# Substitutions in a helical minibinder against RusA

The starting design is a 74-residue minibinder whose two helices lie against the endodeoxyribonuclease RusA from Bifidobacterium. All structures and binding effects here are computed, so treat them as plausible estimates rather than measurements.

Target sequence: MSTTGSLVLACHIDGTPATKGSYKPVRNRRTGKTLLVGMNRHEHEWRNRVARAVRSQWFVQHPTRPMPRLDAPLAVRAVFLLPRPKSVSPTARPWPTVSPDVDKLARCLLDALTDSGLIKDDSRVIHLDARKHYADPPRGQVGADITIQTLDKEES

Starting binder: MEELEEIMEILQDIHERLERARREFIELQGLLEARGASPEIRFAAARGHDRVLDALDEVVKAMSEVGEMIEEAQ

The predicted pose of the binder on its target:
């Protein structure tokens, strides 16, 4: 089902998409305080890459107008393009029916959109269309293709 | 070992402060927009936001490296 509304942004983000992860808690032996080790560097790098790509694409489209902070109902479409391991045959496994989970990829993306300042809060996203595919040549670059739309008021 | 844990605590404090700065830059950009600030001022705030993202990248790299050292020492 297509959404009705105004396109805000369409962009591609390079880099292997990440899922939202958590730190491993470790107790500091001297103080008894909890340390958070094992931080997911990949998640952080991906979130920053998304934020930068969104901000950069806005500037390309509107070089004289600073990026808005959208506080409207939103639709987000995301296609995650994942690297195919060399040991995985396109004919034997055409679809990425393995980790990462598409919902966790989407969770991380929405956090990154908030990090970018483009959306006020991910609660404004009332329509999310998320898919994952392998980034097989010739069309795929590992990354994500996203579109963000503001939705029109519903007519009575 | 205690040195590594102390370093990690400092890095975590720095990380928290940078995350706060990121959020504050987002709020600042929103405030400037609402007040009709000039594009020059708004773009300057946006560049500040970008520099905070740069700093976050580096702190996260450091935390990952120190975290691996702590795990290896256990």

The binder's first helix runs from target Asn28 and Leu35 to target Asp115 and Arg69. Its second helix starts by the target loop around Pro66, then follows a target helix carrying Arg55, Arg52, Asn48, His44 and Arg41. Every substitution below is in the binder, and each variant is built on and compared with the running best, initially this design.

## 1. Glu33Ser/Pro39Leu/Arg42Lys/Leu53Tyr

Binder Glu33 and Pro39 graze the target's Pro66 loop, while binder Arg42 rests on that proline and binder Leu53 on target Asn48. The predicted binding call is a loss.

The variant has no reliable placement on the target. Tyrosine may be too bulky against the target helix, but any of the four substitutions could be responsible.

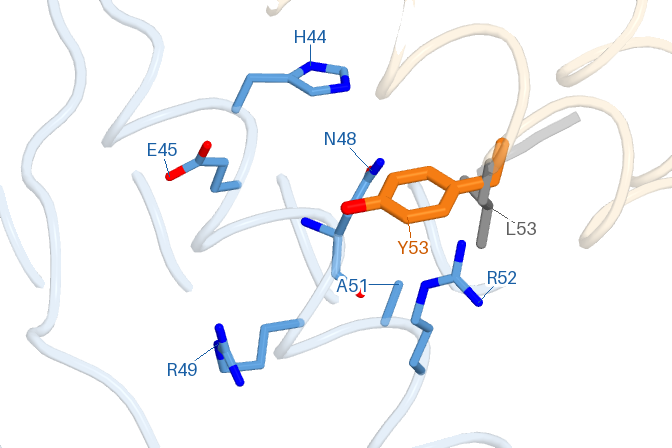
Leu53Tyr laid onto the earlier pose, with the old side chain gray, the new one orange, and target residues including Asn48 and Arg52 blue. Dashes in these pictures mark polar contacts in a single prediction; the text goes by what most predictions agree on, which may be fewer bonds.

## 2. Ala46Gly

Binder Ala46 makes a backbone hydrogen bond to target Arg55. Predicted binding with glycine improves greatly, and Ala46Gly is carried forward.

Glycine makes the same bond, so the contacts do not explain the gain. It usually costs helix stability, but shedding the methyl group may let the backbone settle more comfortably against the arginine.

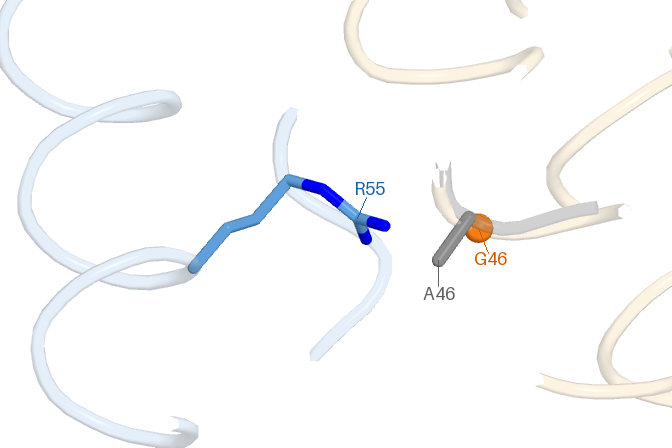
Ala46Gly beside target Arg55.

## 3. Gln29Tyr

Binder Gln29, on the first helix, only brushes target Arg55. Modelled binding under Gln29Tyr is severely impaired.

No dependable pose emerges. Perhaps a rigid aromatic ring cannot fit where flexible glutamine does, since light contact need not mean spare room.

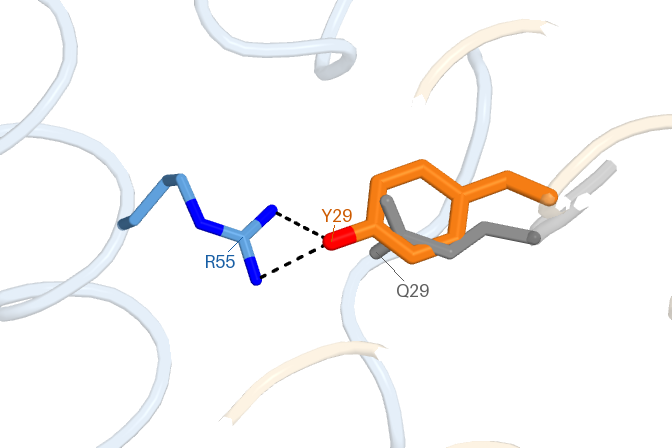
Gln29Tyr with target Arg55.

## 4. Glu2Ser/Asp50Ile

Both original residues form salt bridges, binder Glu2 with target Arg30 and binder Asp50 with target Arg55. The computed call for this pair is a large loss.

The serine hardly reaches its arginine, and the isoleucine offers only packing. Binder Gly46 also loses its bond to target Arg55, although binder Gln29 gains bonds to the target backbone. Leaving that arginine short of polar partners is a plausible cause, but neither substitution is tested alone.

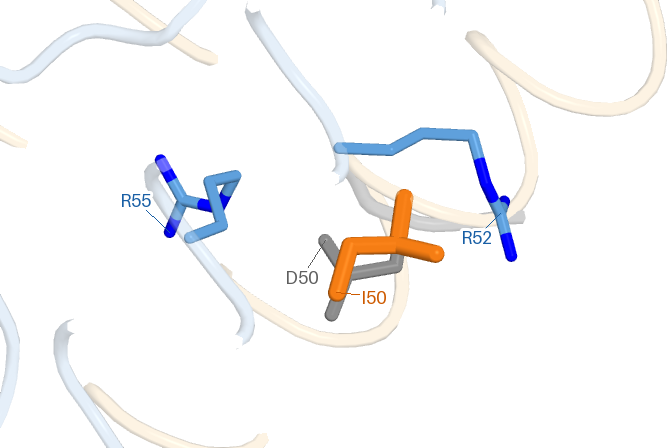
Asp50Ile near target Arg52 and Arg55.

## 5. Gly30Asp/Gly46Trp

Binder Gly30 sits just within reach of target Arg69, and binder Gly46 bonds through its backbone to target Arg55. Binding with these substitutions is predicted to worsen.

The aspartate pairs with target Arg69 and Lys120, while the tryptophan keeps the backbone bond and lies against target Arg55, Pro66 and Met67. However, binder Glu27 and Glu33 lose their polar links to target Arg69. The new contacts may come at the expense of a better arrangement.

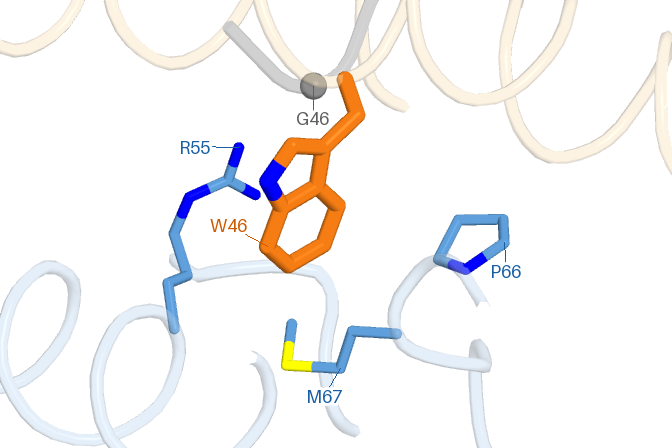
Gly46Trp with target Arg55, Pro66 and Met67.

## 6. Glu33Ile

In the running best, binder Glu33 leans on target Pro68 and hydrogen-bonds to the backbone of target Arg69. Expected binding under Glu33Ile is badly impaired.

The complex cannot be placed with confidence. An isoleucine side chain cannot accept a hydrogen bond, so the binder probably loses an anchor on this loop.

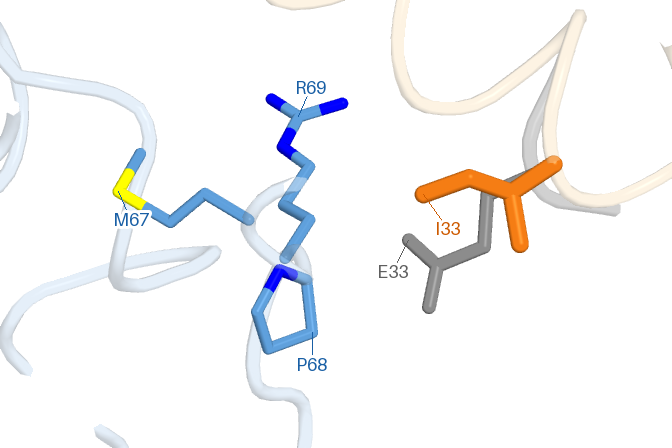
Glu33Ile laid onto the earlier pose, beside target Met67, Pro68 and Arg69.

## 7. Gln12Asn

Binder Gln12 touches target Leu35 and hydrogen-bonds to the backbone of target Leu36. The predicted call is essentially no change, and the running best keeps glutamine.

Asparagine retains the hydrogen bond without the packing, which suggests that the amide matters more here than side-chain length.

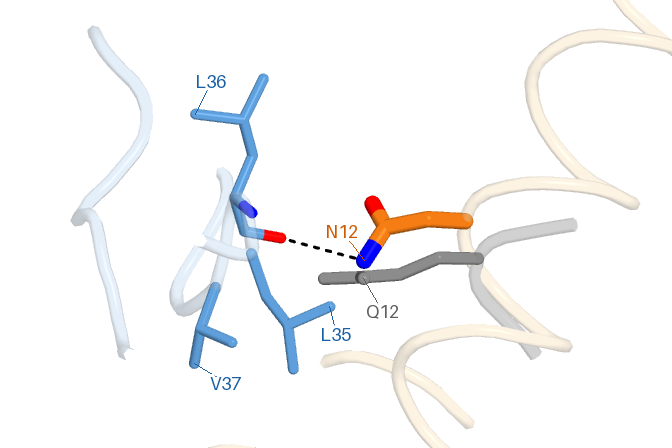
Gln12Asn alongside target Leu35, Leu36 and Val37.

## 8. Phe43Tyr

Binder Phe43 nestles against target Thr64, Arg65 and Pro66. Computed binding with tyrosine worsens sharply.

There is no trustworthy pose to inspect. Tyrosine adds only a hydroxyl, so the ring tip probably occupies a snug spot where that group would clash or be buried without a partner.

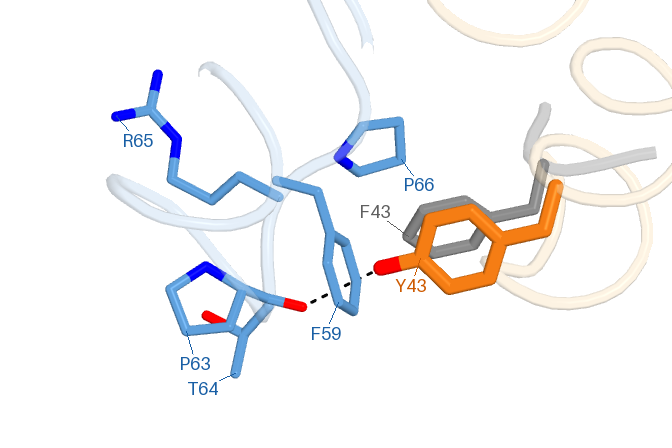
Phe43Tyr with target Phe59 and the loop from Pro63 to Pro66.

## 9. Gly46Asp

Binder Gly46 meets target Arg55 through a backbone hydrogen bond. Predicted binding under Gly46Asp is strongly impaired.

The variant finds no convincing pose, despite putting an acid near an arginine. Alanine and the tryptophan-containing variant also trail glycine, so this position seems to favor having no side chain.

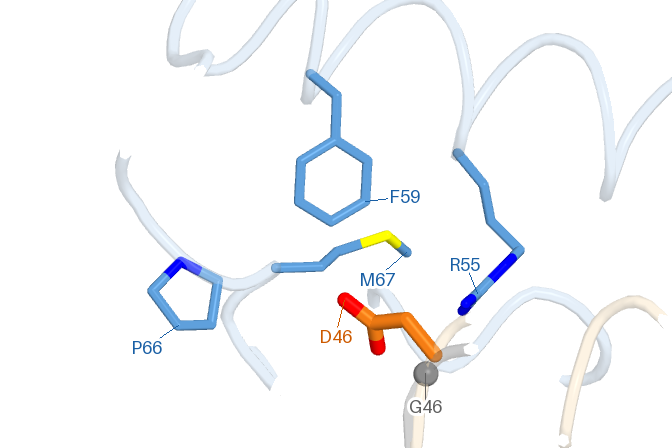
Gly46Asp among target Arg55, Phe59, Pro66 and Met67.

## 10. Val60Leu

Binder Val60 makes only glancing contact with target Arg41 and His44 in the running best. The modelled call is a gain, so Val60Leu joins Ala46Gly.

Leucine packs against target His44 and Glu45, although binder Leu53 loses a backbone bond to target Arg52. The longer side chain likely fills a gap, and leucine also suits a helix better than beta-branched valine does.

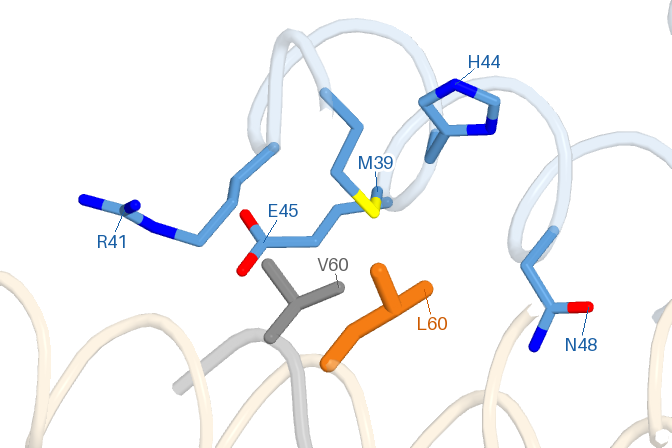
Val60Leu facing target Arg41, His44 and Glu45.

## 11. Arg22Pro

Binder Arg22 forms a salt bridge with target Asp115, while lying close to the like charge of target Arg47. Binding with proline is expected to worsen greatly.

No clear binding mode remains. Proline removes the charge and lacks the backbone NH that a helix relies on, so it may damage both contact and fold.

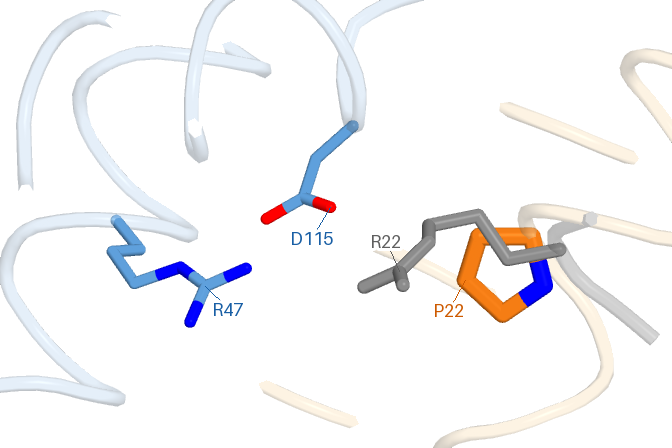
Arg22Pro near target Arg47 and Asp115.

## 12. Pro39Asp/Ser64Asp

Binder Pro39 skims target Pro66, and binder Ser64 lightly touches target Arg41 and Glu45. Predicted binding under this pair is improved, and both enter the running best.

Binder Asp39 now rests on target Pro66, and binder Asp64 bridges to target Arg41 despite the nearby negative charge of target Glu45. Binder Asp57 also gains a salt bridge with target Arg52. Better charge matching along this basic helix is a reasonable explanation, though the credit cannot be divided.

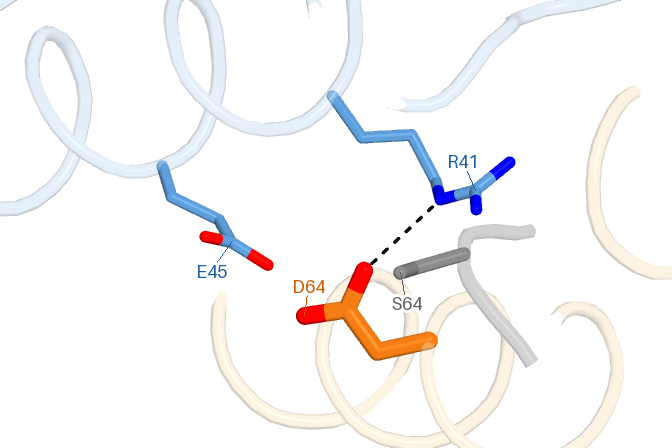
Ser64Asp with target Arg41 and Glu45.

## 13. Glu9Lys

Binder Glu9 now has only marginal contact with target Asn28 and Leu35. The computed call for reversing its charge is no real change, so glutamate stays.

Lysine makes no lasting contact with the target. Some contacts appear elsewhere, including a salt bridge from binder Asp64 to target Lys24, but position 9 itself looks peripheral.

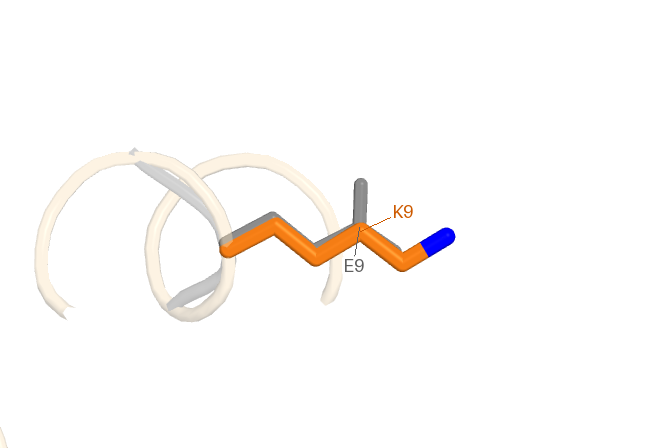
Glu9Lys with the old binder laid onto the new pose and no target residue near enough to draw.

## 14. Arg42Gln

Binder Arg42 lies against target Pro66. Modelled binding with glutamine worsens.

Glutamine touches the same proline, so the contacts leave this result unexplained. Arginine's length or charge may contribute in some less direct way.

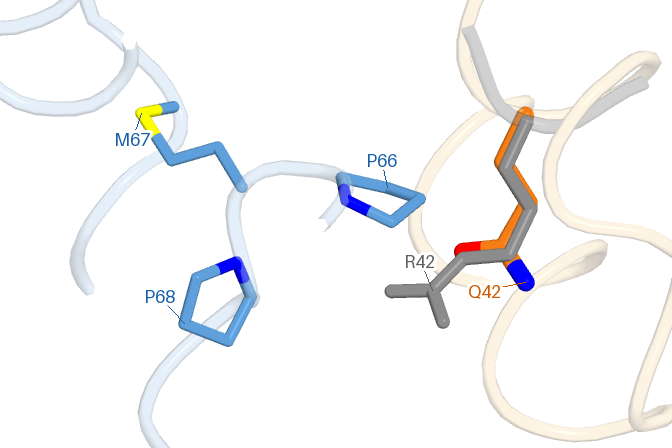
Arg42Gln beside target Pro66, Met67 and Pro68.

## 15. Gln12Ile/Leu60Asp

Binder Gln12 touches target Leu36 and bonds to its backbone, while binder Leu60 sits on target His44 and Glu45. Binding under this pair is predicted to be impaired.

Isoleucine keeps the packing but loses the hydrogen bond, and aspartate scarcely reaches the leucine's partners. Either could hurt, as the first removes a polar anchor and the second puts a short acid near a target glutamate.

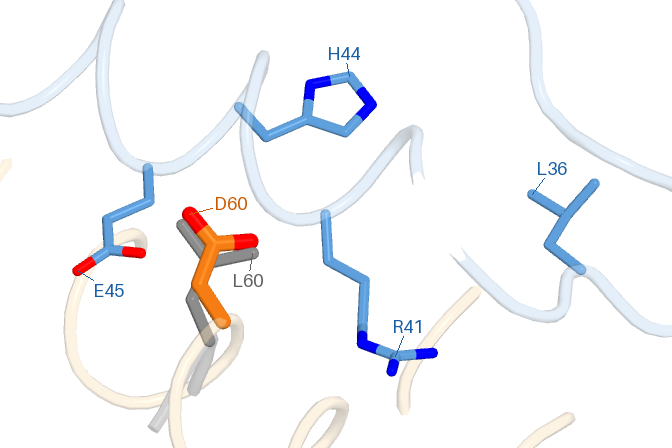
Leu60Asp near target Arg41, His44 and Glu45.

## 16. Arg22Asn

Binder Arg22 both packs and pairs with target Asp115, with target Arg47 close by. The expected binding call for asparagine is a loss.

The shorter, neutral residue only grazes target Asp115. Binder His49 also loses its bond to that residue's backbone and its contact with target Ser116. The salt bridge probably steadies this whole patch, outweighing any repulsion between the arginines.

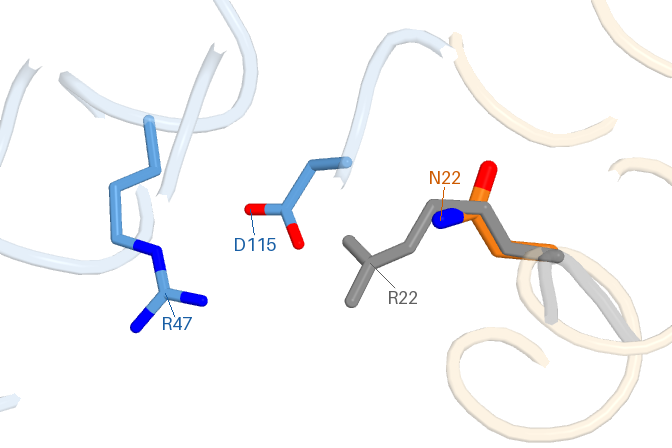
Arg22Asn with target Arg47 and Asp115.

## 17. Ile26Thr

Binder Ile26 rests against target Asp115 and Gly117. Predicted binding with threonine holds, and the running best retains isoleucine.

Threonine keeps only the glycine contact. Binder Gln29 gains bonds to the backbone of target Met67, Pro68 and Gly117, while binder Glu19 loses its bond to target His44. These shifts may roughly cancel.

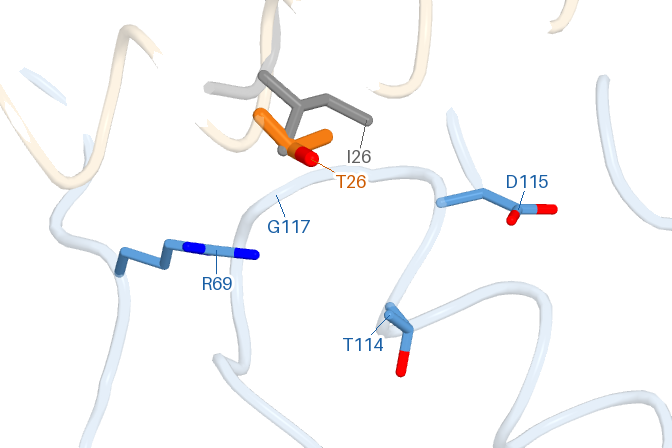
Ile26Thr among target Arg69, Thr114, Asp115 and Gly117.

## 18. Glu33Tyr/Leu60Lys

Binder Glu33 contacts target Pro68 and the backbone of target Arg69, while binder Leu60 covers target His44 and Glu45. Computed binding under this pair is heavily impaired.

The pose is too uncertain to read. Losing the glutamate could be enough, as Glu33Ile suggests, though lysine also brings positive charge toward target Arg41.

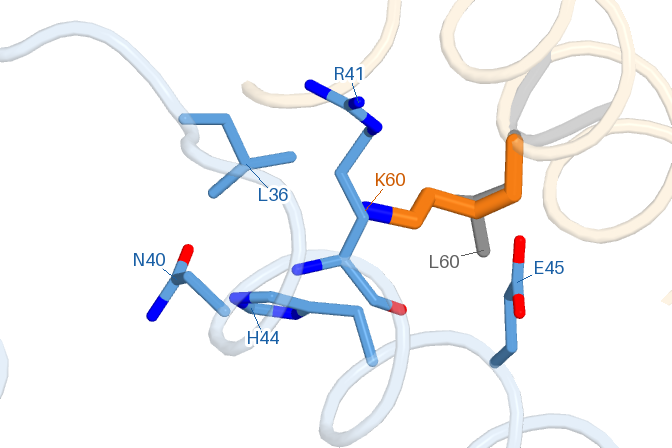
Leu60Lys laid onto the earlier pose, near target Arg41, His44 and Glu45.

## 19. Asp50Ser/Asp57Glu/Gly67Ala/Gln74Trp

Binder Asp50 and Asp57 pair with target Arg55 and Arg52, respectively. Binder Gly67 brushes target Arg41, and the binder's terminal Gln74 has no stable contact. The predicted call is a gain, and all four are kept.

Serine hydrogen-bonds to target Arg55, preserving a polar link that isoleucine could not. Glutamate keeps the bridge to target Arg52 and adds packing, while alanine makes little contact. Tryptophan spreads across the target strands at Val26 to Asn28 and Lys33 to Leu35, with a backbone bond to target Asn28. That new patch is an appealing explanation, but no variant isolates it.

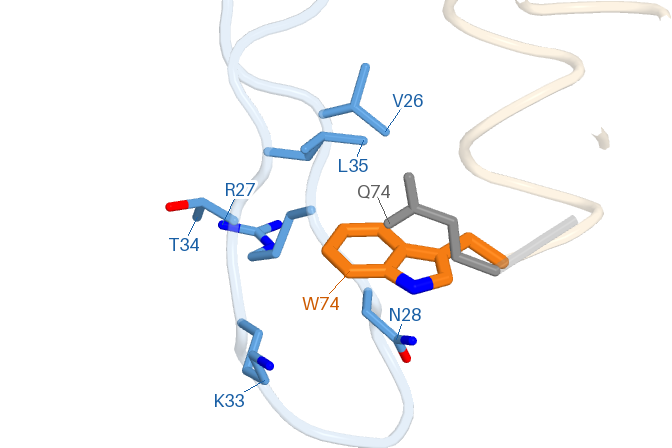
Gln74Trp with the old binder laid onto the new pose, beside target Val26 to Asn28 and Lys33 to Leu35.

## The resulting design

The overall best carries Pro39Asp/Ala46Gly/Asp50Ser/Asp57Glu/Val60Leu/Ser64Asp/Gly67Ala/Gln74Trp. It is predicted to bind far better than the start, with a confidently modelled interface.

Final binder: MEELEEIMEILQDIHERLERARREFIELQGLLEARGASDEIRFAAGRGHSRVLDALEEVLKAMDEVAEMIEEAW

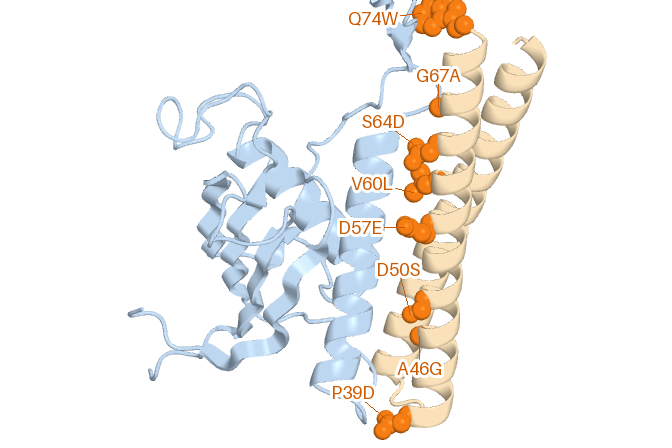
The whole final complex, with the target pale blue, the binder pale orange and side chains that differ from the start as orange spheres.

## What this target wants from a binder

The predictions favor a close, polar fit around target Arg55. On the binder, that means glycine at 46, with His49 and a hydrogen-bonding side chain at 50 alongside. The neighboring target loop is best served by binder Phe43, Arg42 and Glu33, and target Asp115 by the long, positive side chain of binder Arg22.

Along the basic target helix, the favored design places acids at binder positions 54, 57 and 64 to meet target Arg52 and Arg41, with leucine at 60 for packing. A terminal tryptophan may extend the interface onto the target strands, although its support, like that for binder Asp39, Glu57 and Asp64, comes only from combined substitutions.

Binder positions 9, 12 and 26 tolerate lysine, asparagine and threonine, respectively. The predictions argue against any of the side chains tried at 46, tyrosine at 29 or 43, proline or asparagine at 22, isoleucine at 33 and glutamine at 42. Charged residues at 60 and isoleucine at 50 also look unfavorable, though none is tested alone.